The target was a peptidylprolyl isomerase from Emiliania huxleyi: GLAFLEANAEAEGVVVLPSGLQYRALAHGGGETSPAVDSPIEVSWEGFTAAAFNATPRGAPFYSTYAGDGPMPLTPQEGVSAWEEALTLMGEGDRWELFVPAQLGYGEDGMEGVVEKGEALVYVLELAVIE

The starting design was a 63-residue minibinder: MKKKRRKVYNILRRFKNRKKRRLVASDFEEFLEIYKDELKDVSEEEVKKYFDEYMLVTGYYDD

Here is the predicted structure of the unmutated complex.
Amino acid sequence: GLAFLEANAEAEGVVVLPSGLQYRALAHGGGETSPAVDSPIEVSWEGFTAAAFNATPRGAPFYSTYAGDGPMPLTPQEGVSAWEEALTLMGEGDRWELFVPAQLGYGEDGMEGVVEKGEALVYVLELAVIE
Amino acid sequence: MKKKRRKVYNILRRFKNRKKRRLVASDFEEFLEIYKDELKDVSEEEVKKYFDEYMLVTGYYDD
Repeated sequence: GLAFLEANAEAEGVVVLPSGLQYRALAHGGGETSPAVDSPIEVSWEGFTAAAFNATPRGAPFYSTYAGDGPMPLTPQEGVSAWEEALTLMGEGDRWELFVPAQLGYGEDGMEGVVEKGEALVYVLELAVIE
Repeated sequence: MKKKRRKVYNILRRFKNRKKRRLVASDFEEFLEIYKDELKDVSEEEVKKYFDEYMLVTGYYDD
């Protein structure tokens, strides 16, 4: 986990936030406002373990809205801490890669069947709609 | 389809607020039983899918 994030912090385009969350913007939607933590939004996303994201070829995401039922309705505060922080910084139509230390994701214990203890996560997160 | 997901998520928000501890996979059976009347128009397979999706987004709390 930490080795991945340390190396990734030096990658081109990556911004490291004070929380330890790292991101790289993939697309800008042109929106000038960001949602509040309790604002209803729709998000499209994929989740990867850091190991899967770094694999050659890249491993499968553990979840993808792009392969499923479309954008997910929620509020930023319902998501893991990394999502809450990122979504309130994003505008409608933005798509970011999030590089997430375990404490800002599912916690140091991880989530069985998804991510192991201490392993970092990578999300591709798109703020599709601010409702 | 989107309407059913929104419905299940709204019910899950109420369930999560009741529990005051982390949700775990075995909570699914209790969720179905408590809210069976509200969920009768959604197949159990779809309810399970949306339950699992919601847990991936909200995360687990470790007690």

The site included a hydrophobic patch (target W45, F62, Y63, M72, L74 and W83) and the acidic target residues E42, D69, E78 and E131. The binder's first helix met target P73 and the acids, while its third lay across the patch. All structures and binding effects described here were computed, not measured.

## Candidate 1

Mutating the binder from R to A at position 5, E to L at 53 and L to V at 56 left predicted binding essentially unchanged. A5 lost the hydrogen bonds to the backbone of target G70 and P71. L53 gave up a hydrogen bond to target Y63 but, like V56, packed against target W45, which may have compensated. The starting design remained the running best.

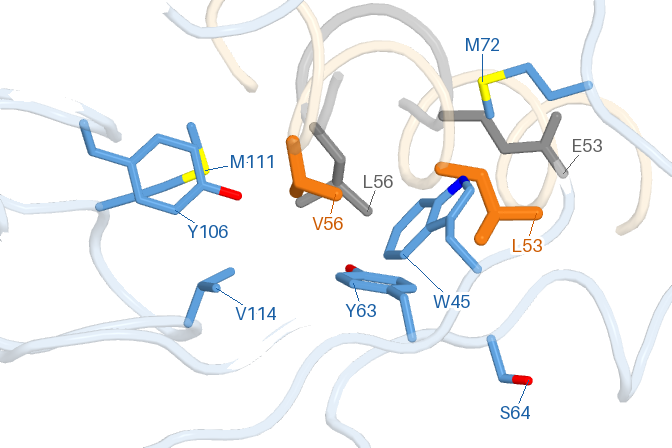
L to V at 56 and E to L at 53 near target W45 and Y63, with old side chains gray, new ones orange and target residues blue. Dashes in these pictures mark polar contacts in a single prediction; the description keeps to bonds found in a majority of the models.

## Candidate 2

E to M at position 53, Y to K at 54 and G to A at 59 gave a poorer predicted binder. K54 formed a salt bridge with target E78, but M53 could not hydrogen-bond to target Y63, and binder R5 exchanged its bonds to target G70 and P71 for one to D69.

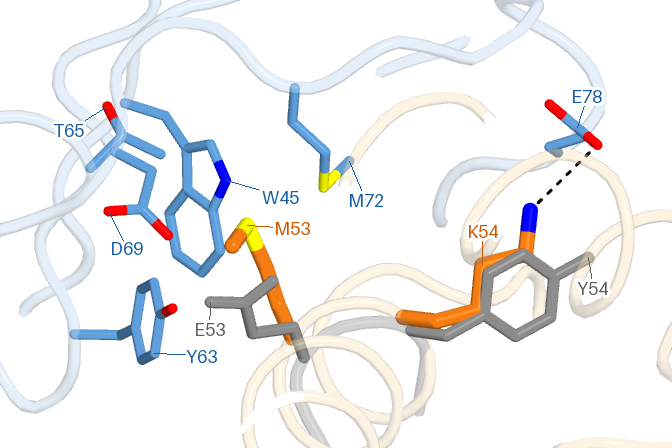
E to M at 53 and Y to K at 54 near target Y63, M72 and E78.

## Candidate 3

With V to A at position 57 and Y to P at 61, predicted binding improved. A57 lost target L74 but kept its packing on W45, M72 and W83 and its backbone bond to V80. Position 61 had no stable target contact before or after, so the contacts did not explain the gain. Both mutations entered the running best.

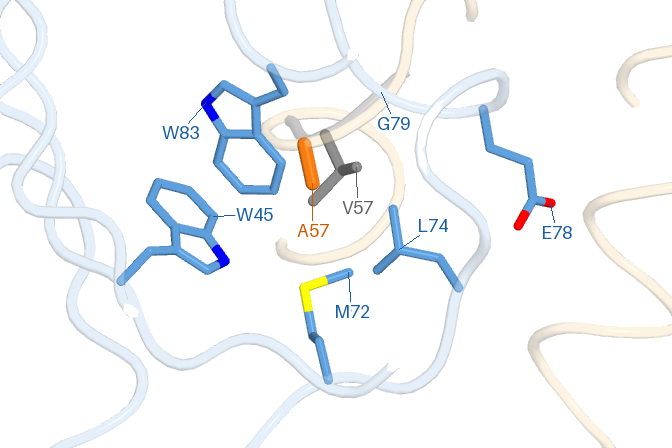
V to A at 57 beside target W45, M72, L74 and W83.

## Candidate 4

Y to W at position 50 improved predicted binding and was carried forward. Both rings donated a hydrogen bond to target D69. Elsewhere, binder R13 gained a bond to the backbone of target P73, and binder Y54 regained one to E78, suggesting that the larger ring subtly reseated the helices.

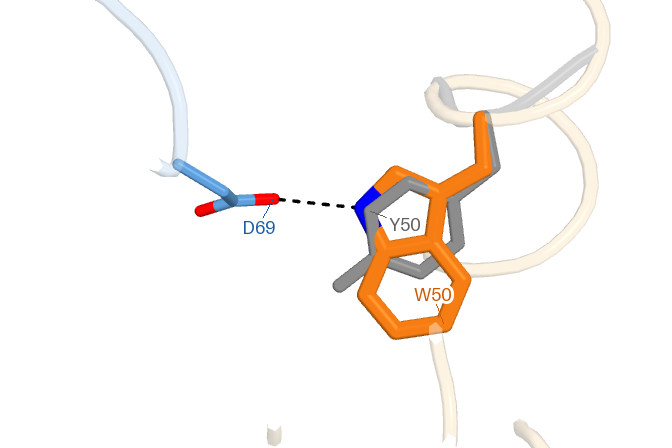
Y to W at 50 beside target D69.

## Candidate 5

K to H at position 16, L to I at 23 and E to K at 53 sharply reduced predicted binding. Positions 16 and 23 had only grazed the target. K53 still packed on target Y63 and M72 but lost the hydrogen bond to Y63, while binder R5 lost part of its hold on the target loop around G70.

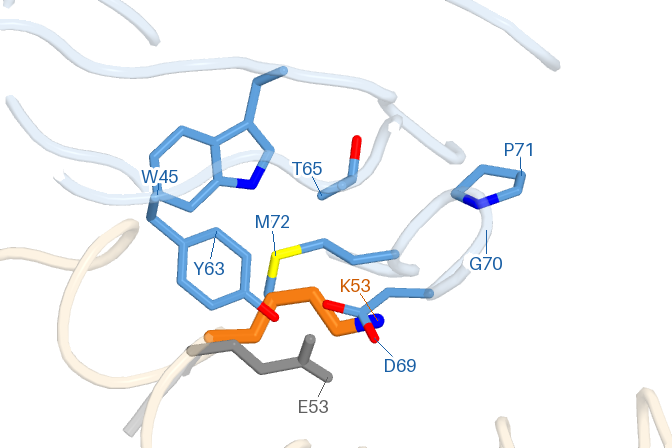
E to K at 53 near target Y63, D69 and M72.

## Candidate 6

Combining R to H at position 5, R to N at 13 and Y to V at 54 produced a poorer predicted binder. H5 packed on target M72 and P73 without arginine's backbone hydrogen bonds. The shorter N13 and V54 lost their salt bridge and hydrogen bond, respectively, to target E78.

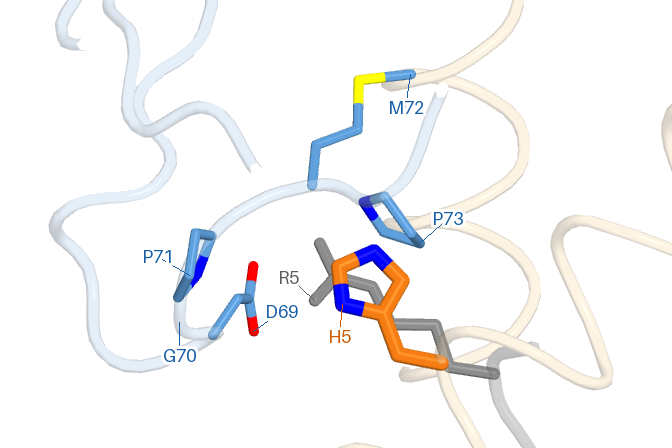
R to H at 5 beside target D69 through P73.

## Candidate 7

K to Y at position 49, L to Y at 56 and G to L at 59 made a much poorer predicted binder. Y56 added packing on target M111, and L59 on V80, but Y49 traded the salt bridge with target D69 for a hydrogen bond to Y63. Lost charge pairing or crowding may have outweighed the added surface.

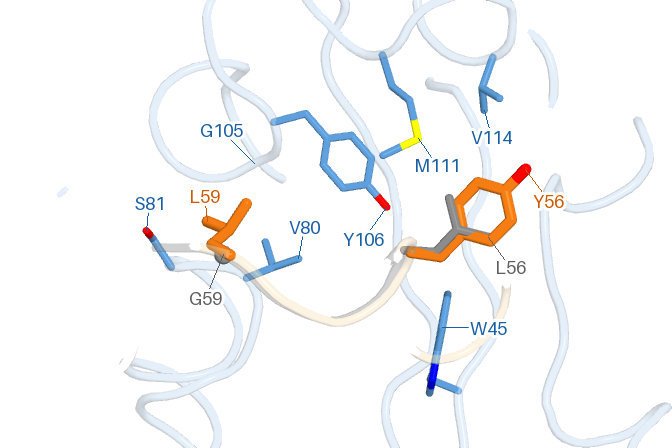
L to Y at 56 and G to L at 59 near target V80, Y106 and M111.

## Candidate 8

After R to M at position 5, R to M at 13 and E to D at 53, predicted binding was greatly reduced. The methionines could not reproduce the arginines' backbone hydrogen bonds or R13's salt bridge with target E78. D53 kept the bond to target Y63 but lay near the like charge of D69.

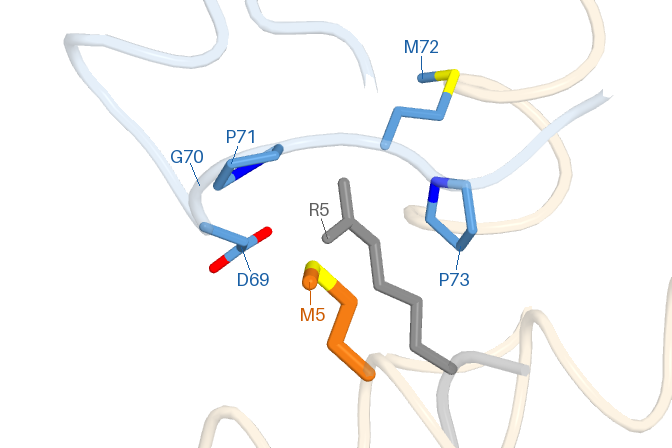
R to M at 5 beside target D69 through P73.

## Candidate 9

R to Q at position 5, on its own, greatly reduced predicted binding. Arginine had hydrogen-bonded to the backbone of target D69, G70 and P71, whereas glutamine merely packed on P73. A long, positive side chain appeared to suit this loop's carbonyls, although candidate 1 had tolerated alanine alongside other mutations.

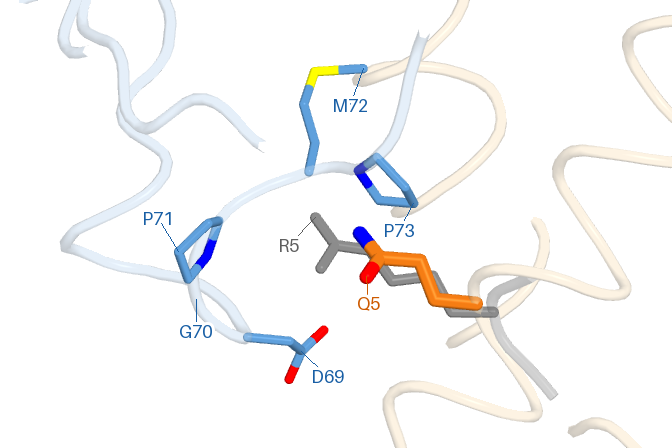
R to Q at 5 beside target D69, G70, P71 and P73.

## Candidate 10

Y to I at position 9, K to R at 49 and Y to K at 60 yielded a better predicted binder. I9 retained only the packing on target P73, and R49 preserved the salt bridge to D69. Where tyrosine had made no lasting contact, K60 paired with target E84, packed on V80 and bonded to the Q77 backbone. That new foothold was a plausible, though not isolated, source of the gain. All three joined the running best.

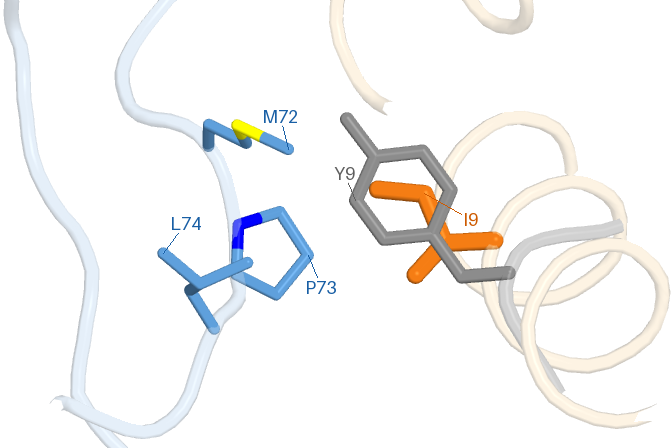
Y to I at 9 beside target M72, P73 and L74.

## Candidate 11

R to K at position 22, L to V at 23 and L to Q at 56 left predicted binding about the same, and were not kept. K22 lost the hydrogen bonds to the backbone of target Y106 and G110. Q56 lost target W45 and Y63 but retained F62, V114 and the backbone bond to Y106. New packing of binder M55 on target M111 may have offset these losses.

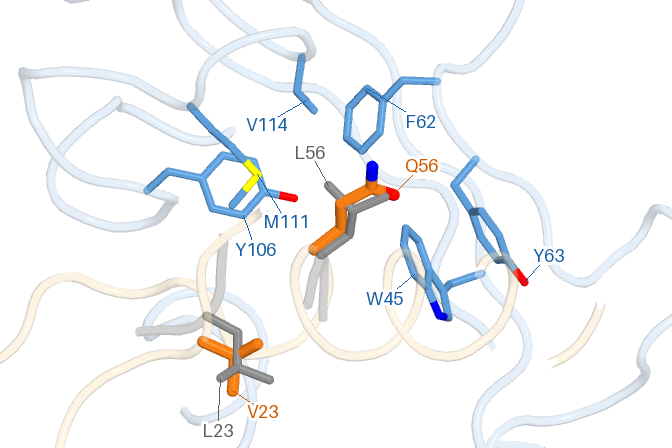
L to Q at 56 and L to V at 23 near target F62, Y106, M111 and V114.

## Candidate 12

With R to K at position 5, I to Y at 9 and R to K at 13, predicted binding was effectively unchanged. K5 still bonded to the backbone of target G70 and P71, K13 still paired with E78, and Y9 packed on M72 and P73. Lysine seemed an adequate substitute here, but the running best stood.

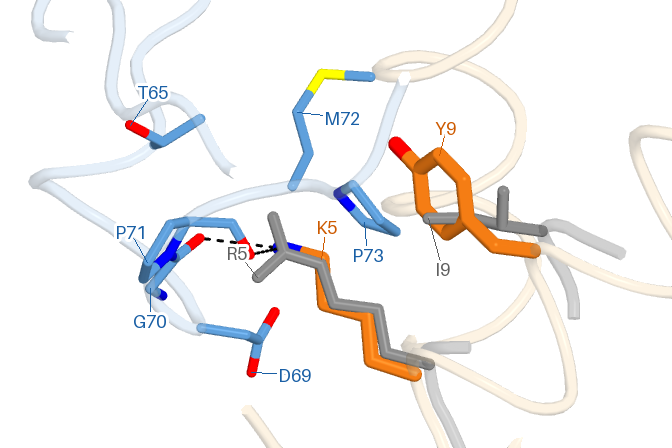
R to K at 5 and I to Y at 9 near target G70, P71, M72 and P73.

## Candidate 13

R to S at position 5 with W to K at 50 reduced predicted binding severely. Both original side chains had hydrogen-bonded to target D69. The candidate could not be placed reliably on the target, so its new contacts were unknown.

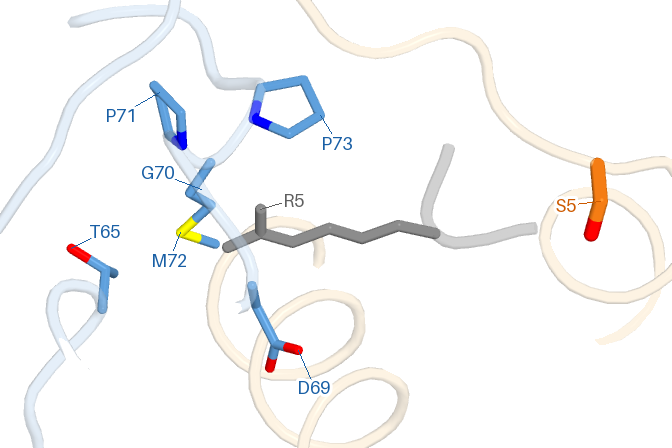
R to S at 5 near target D69 through P73, with the candidate overlaid on the running best's pose.

## Candidate 14

R to Q at position 5 with I to Y at 9 gave a poorer predicted binder. Y9 regained target M72, but Q5 again touched only P73. As in candidate 9, the missing backbone hydrogen bonds were a likely cause.

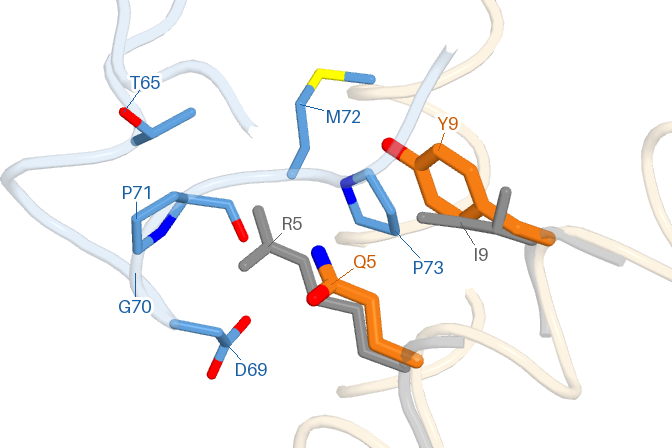
R to Q at 5 and I to Y at 9 near target G70, P71, M72 and P73.

## Candidate 15

M to F at position 55 and L to E at 56 greatly reduced predicted binding. F55 gained packing on target M111 and V114, while E56 lost W45, Y63 and V114. Since neutral glutamine had been tolerated at 56, placing a charge in this hydrophobic patch was probably costly, though F55 may have contributed.

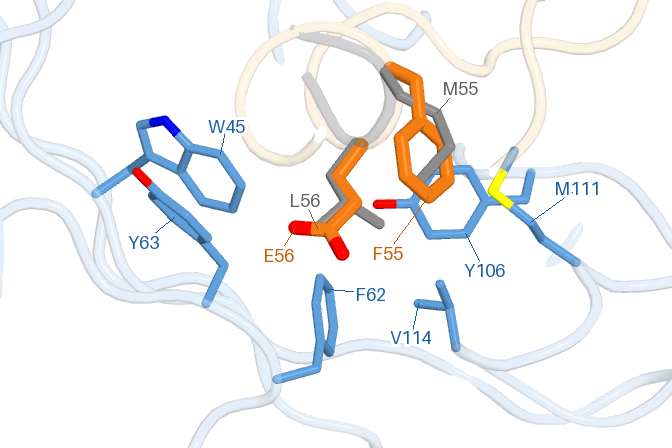
L to E at 56 and M to F at 55 near target W45, Y63, M111 and V114.

## Candidate 16

R to I at position 22 reduced predicted binding. This loop arginine had bonded to the backbone of target Y106 and G110 and packed on M111, and isoleucine did neither. Lysine had lost those bonds without evident cost in candidate 11, so positive charge or flexibility may have mattered more.

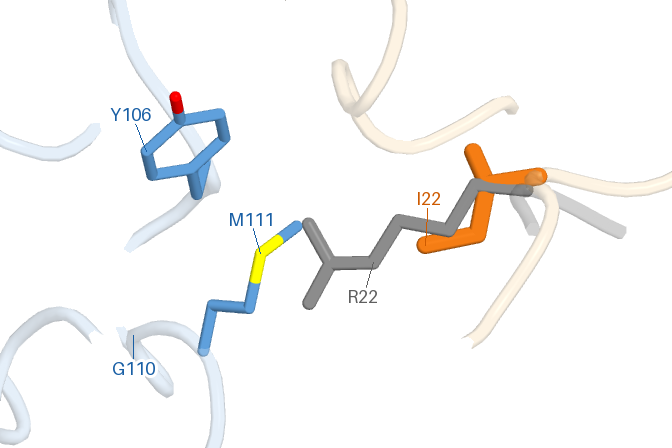
R to I at 22 near target Y106, G110 and M111.

## Candidate 17

K to E at position 2, R to Q at 6 and P to K at 61 made a poorer predicted binder. E2 brought a like charge near target E42, and Q6 lost the salt bridges to E42 and E131. K61 paired with target D109 but gave up the packing on Y106 and G107 that proline had acquired in candidate 10.

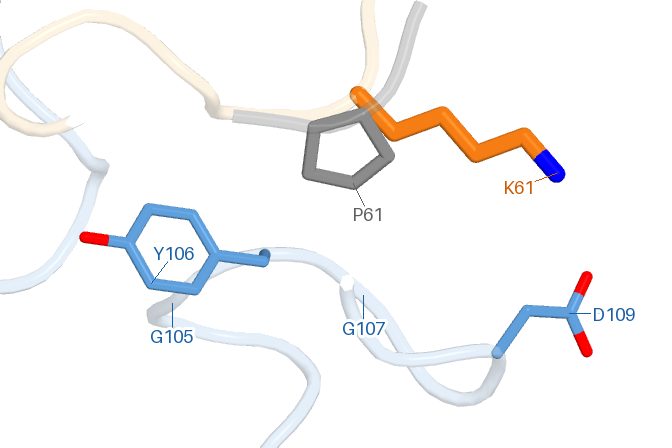
P to K at 61 near target Y106, G107 and D109.

## The final design

Candidate 10 was the best overall, a far better predicted binder than the start, with a confidently modelled interface. It carried I9, R49, W50, A57, K60 and P61.

Its sequence was: MKKKRRKVINILRRFKNRKKRRLVASDFEEFLEIYKDELKDVSEEEVKRWFDEYMLATGKPDD

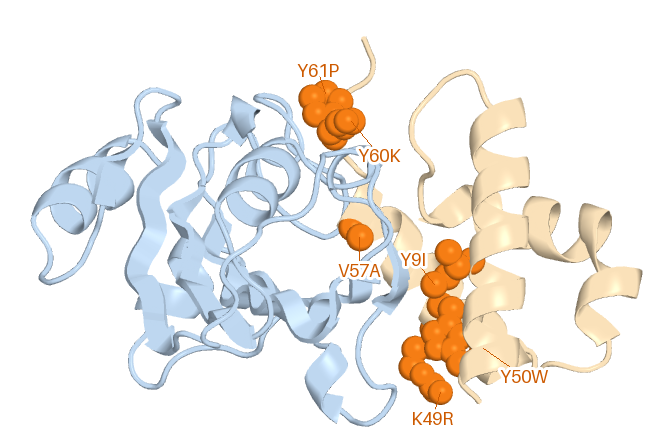
The final complex, with the target pale blue, the binder pale orange and side chains that differ from the start as orange spheres.

The predictions favored positive side chains around a hydrophobic center. In the binder's first helix, this meant arginine or lysine at 5 for the target's D69 to P71 backbone and at 13 for E78, with R6 facing E42 and E131. Binder R22 met the backbone of target Y106 and G110, R49 and W50 held D69, and K60 reached E84. At the center, binder E53 bonded to target Y63, an uncharged, medium-sized residue at 56 lay against F62 and V114, and a small A57 sat against M72 and W83.

The predictions argued against glutamine at binder position 5, isoleucine at 22 and, less certainly, a charged or bulky residue at 56 or new negative charge near the target's acids. Added packing was not enough to rescue candidates that also lost polar anchors or put a charge in the hydrophobic patch.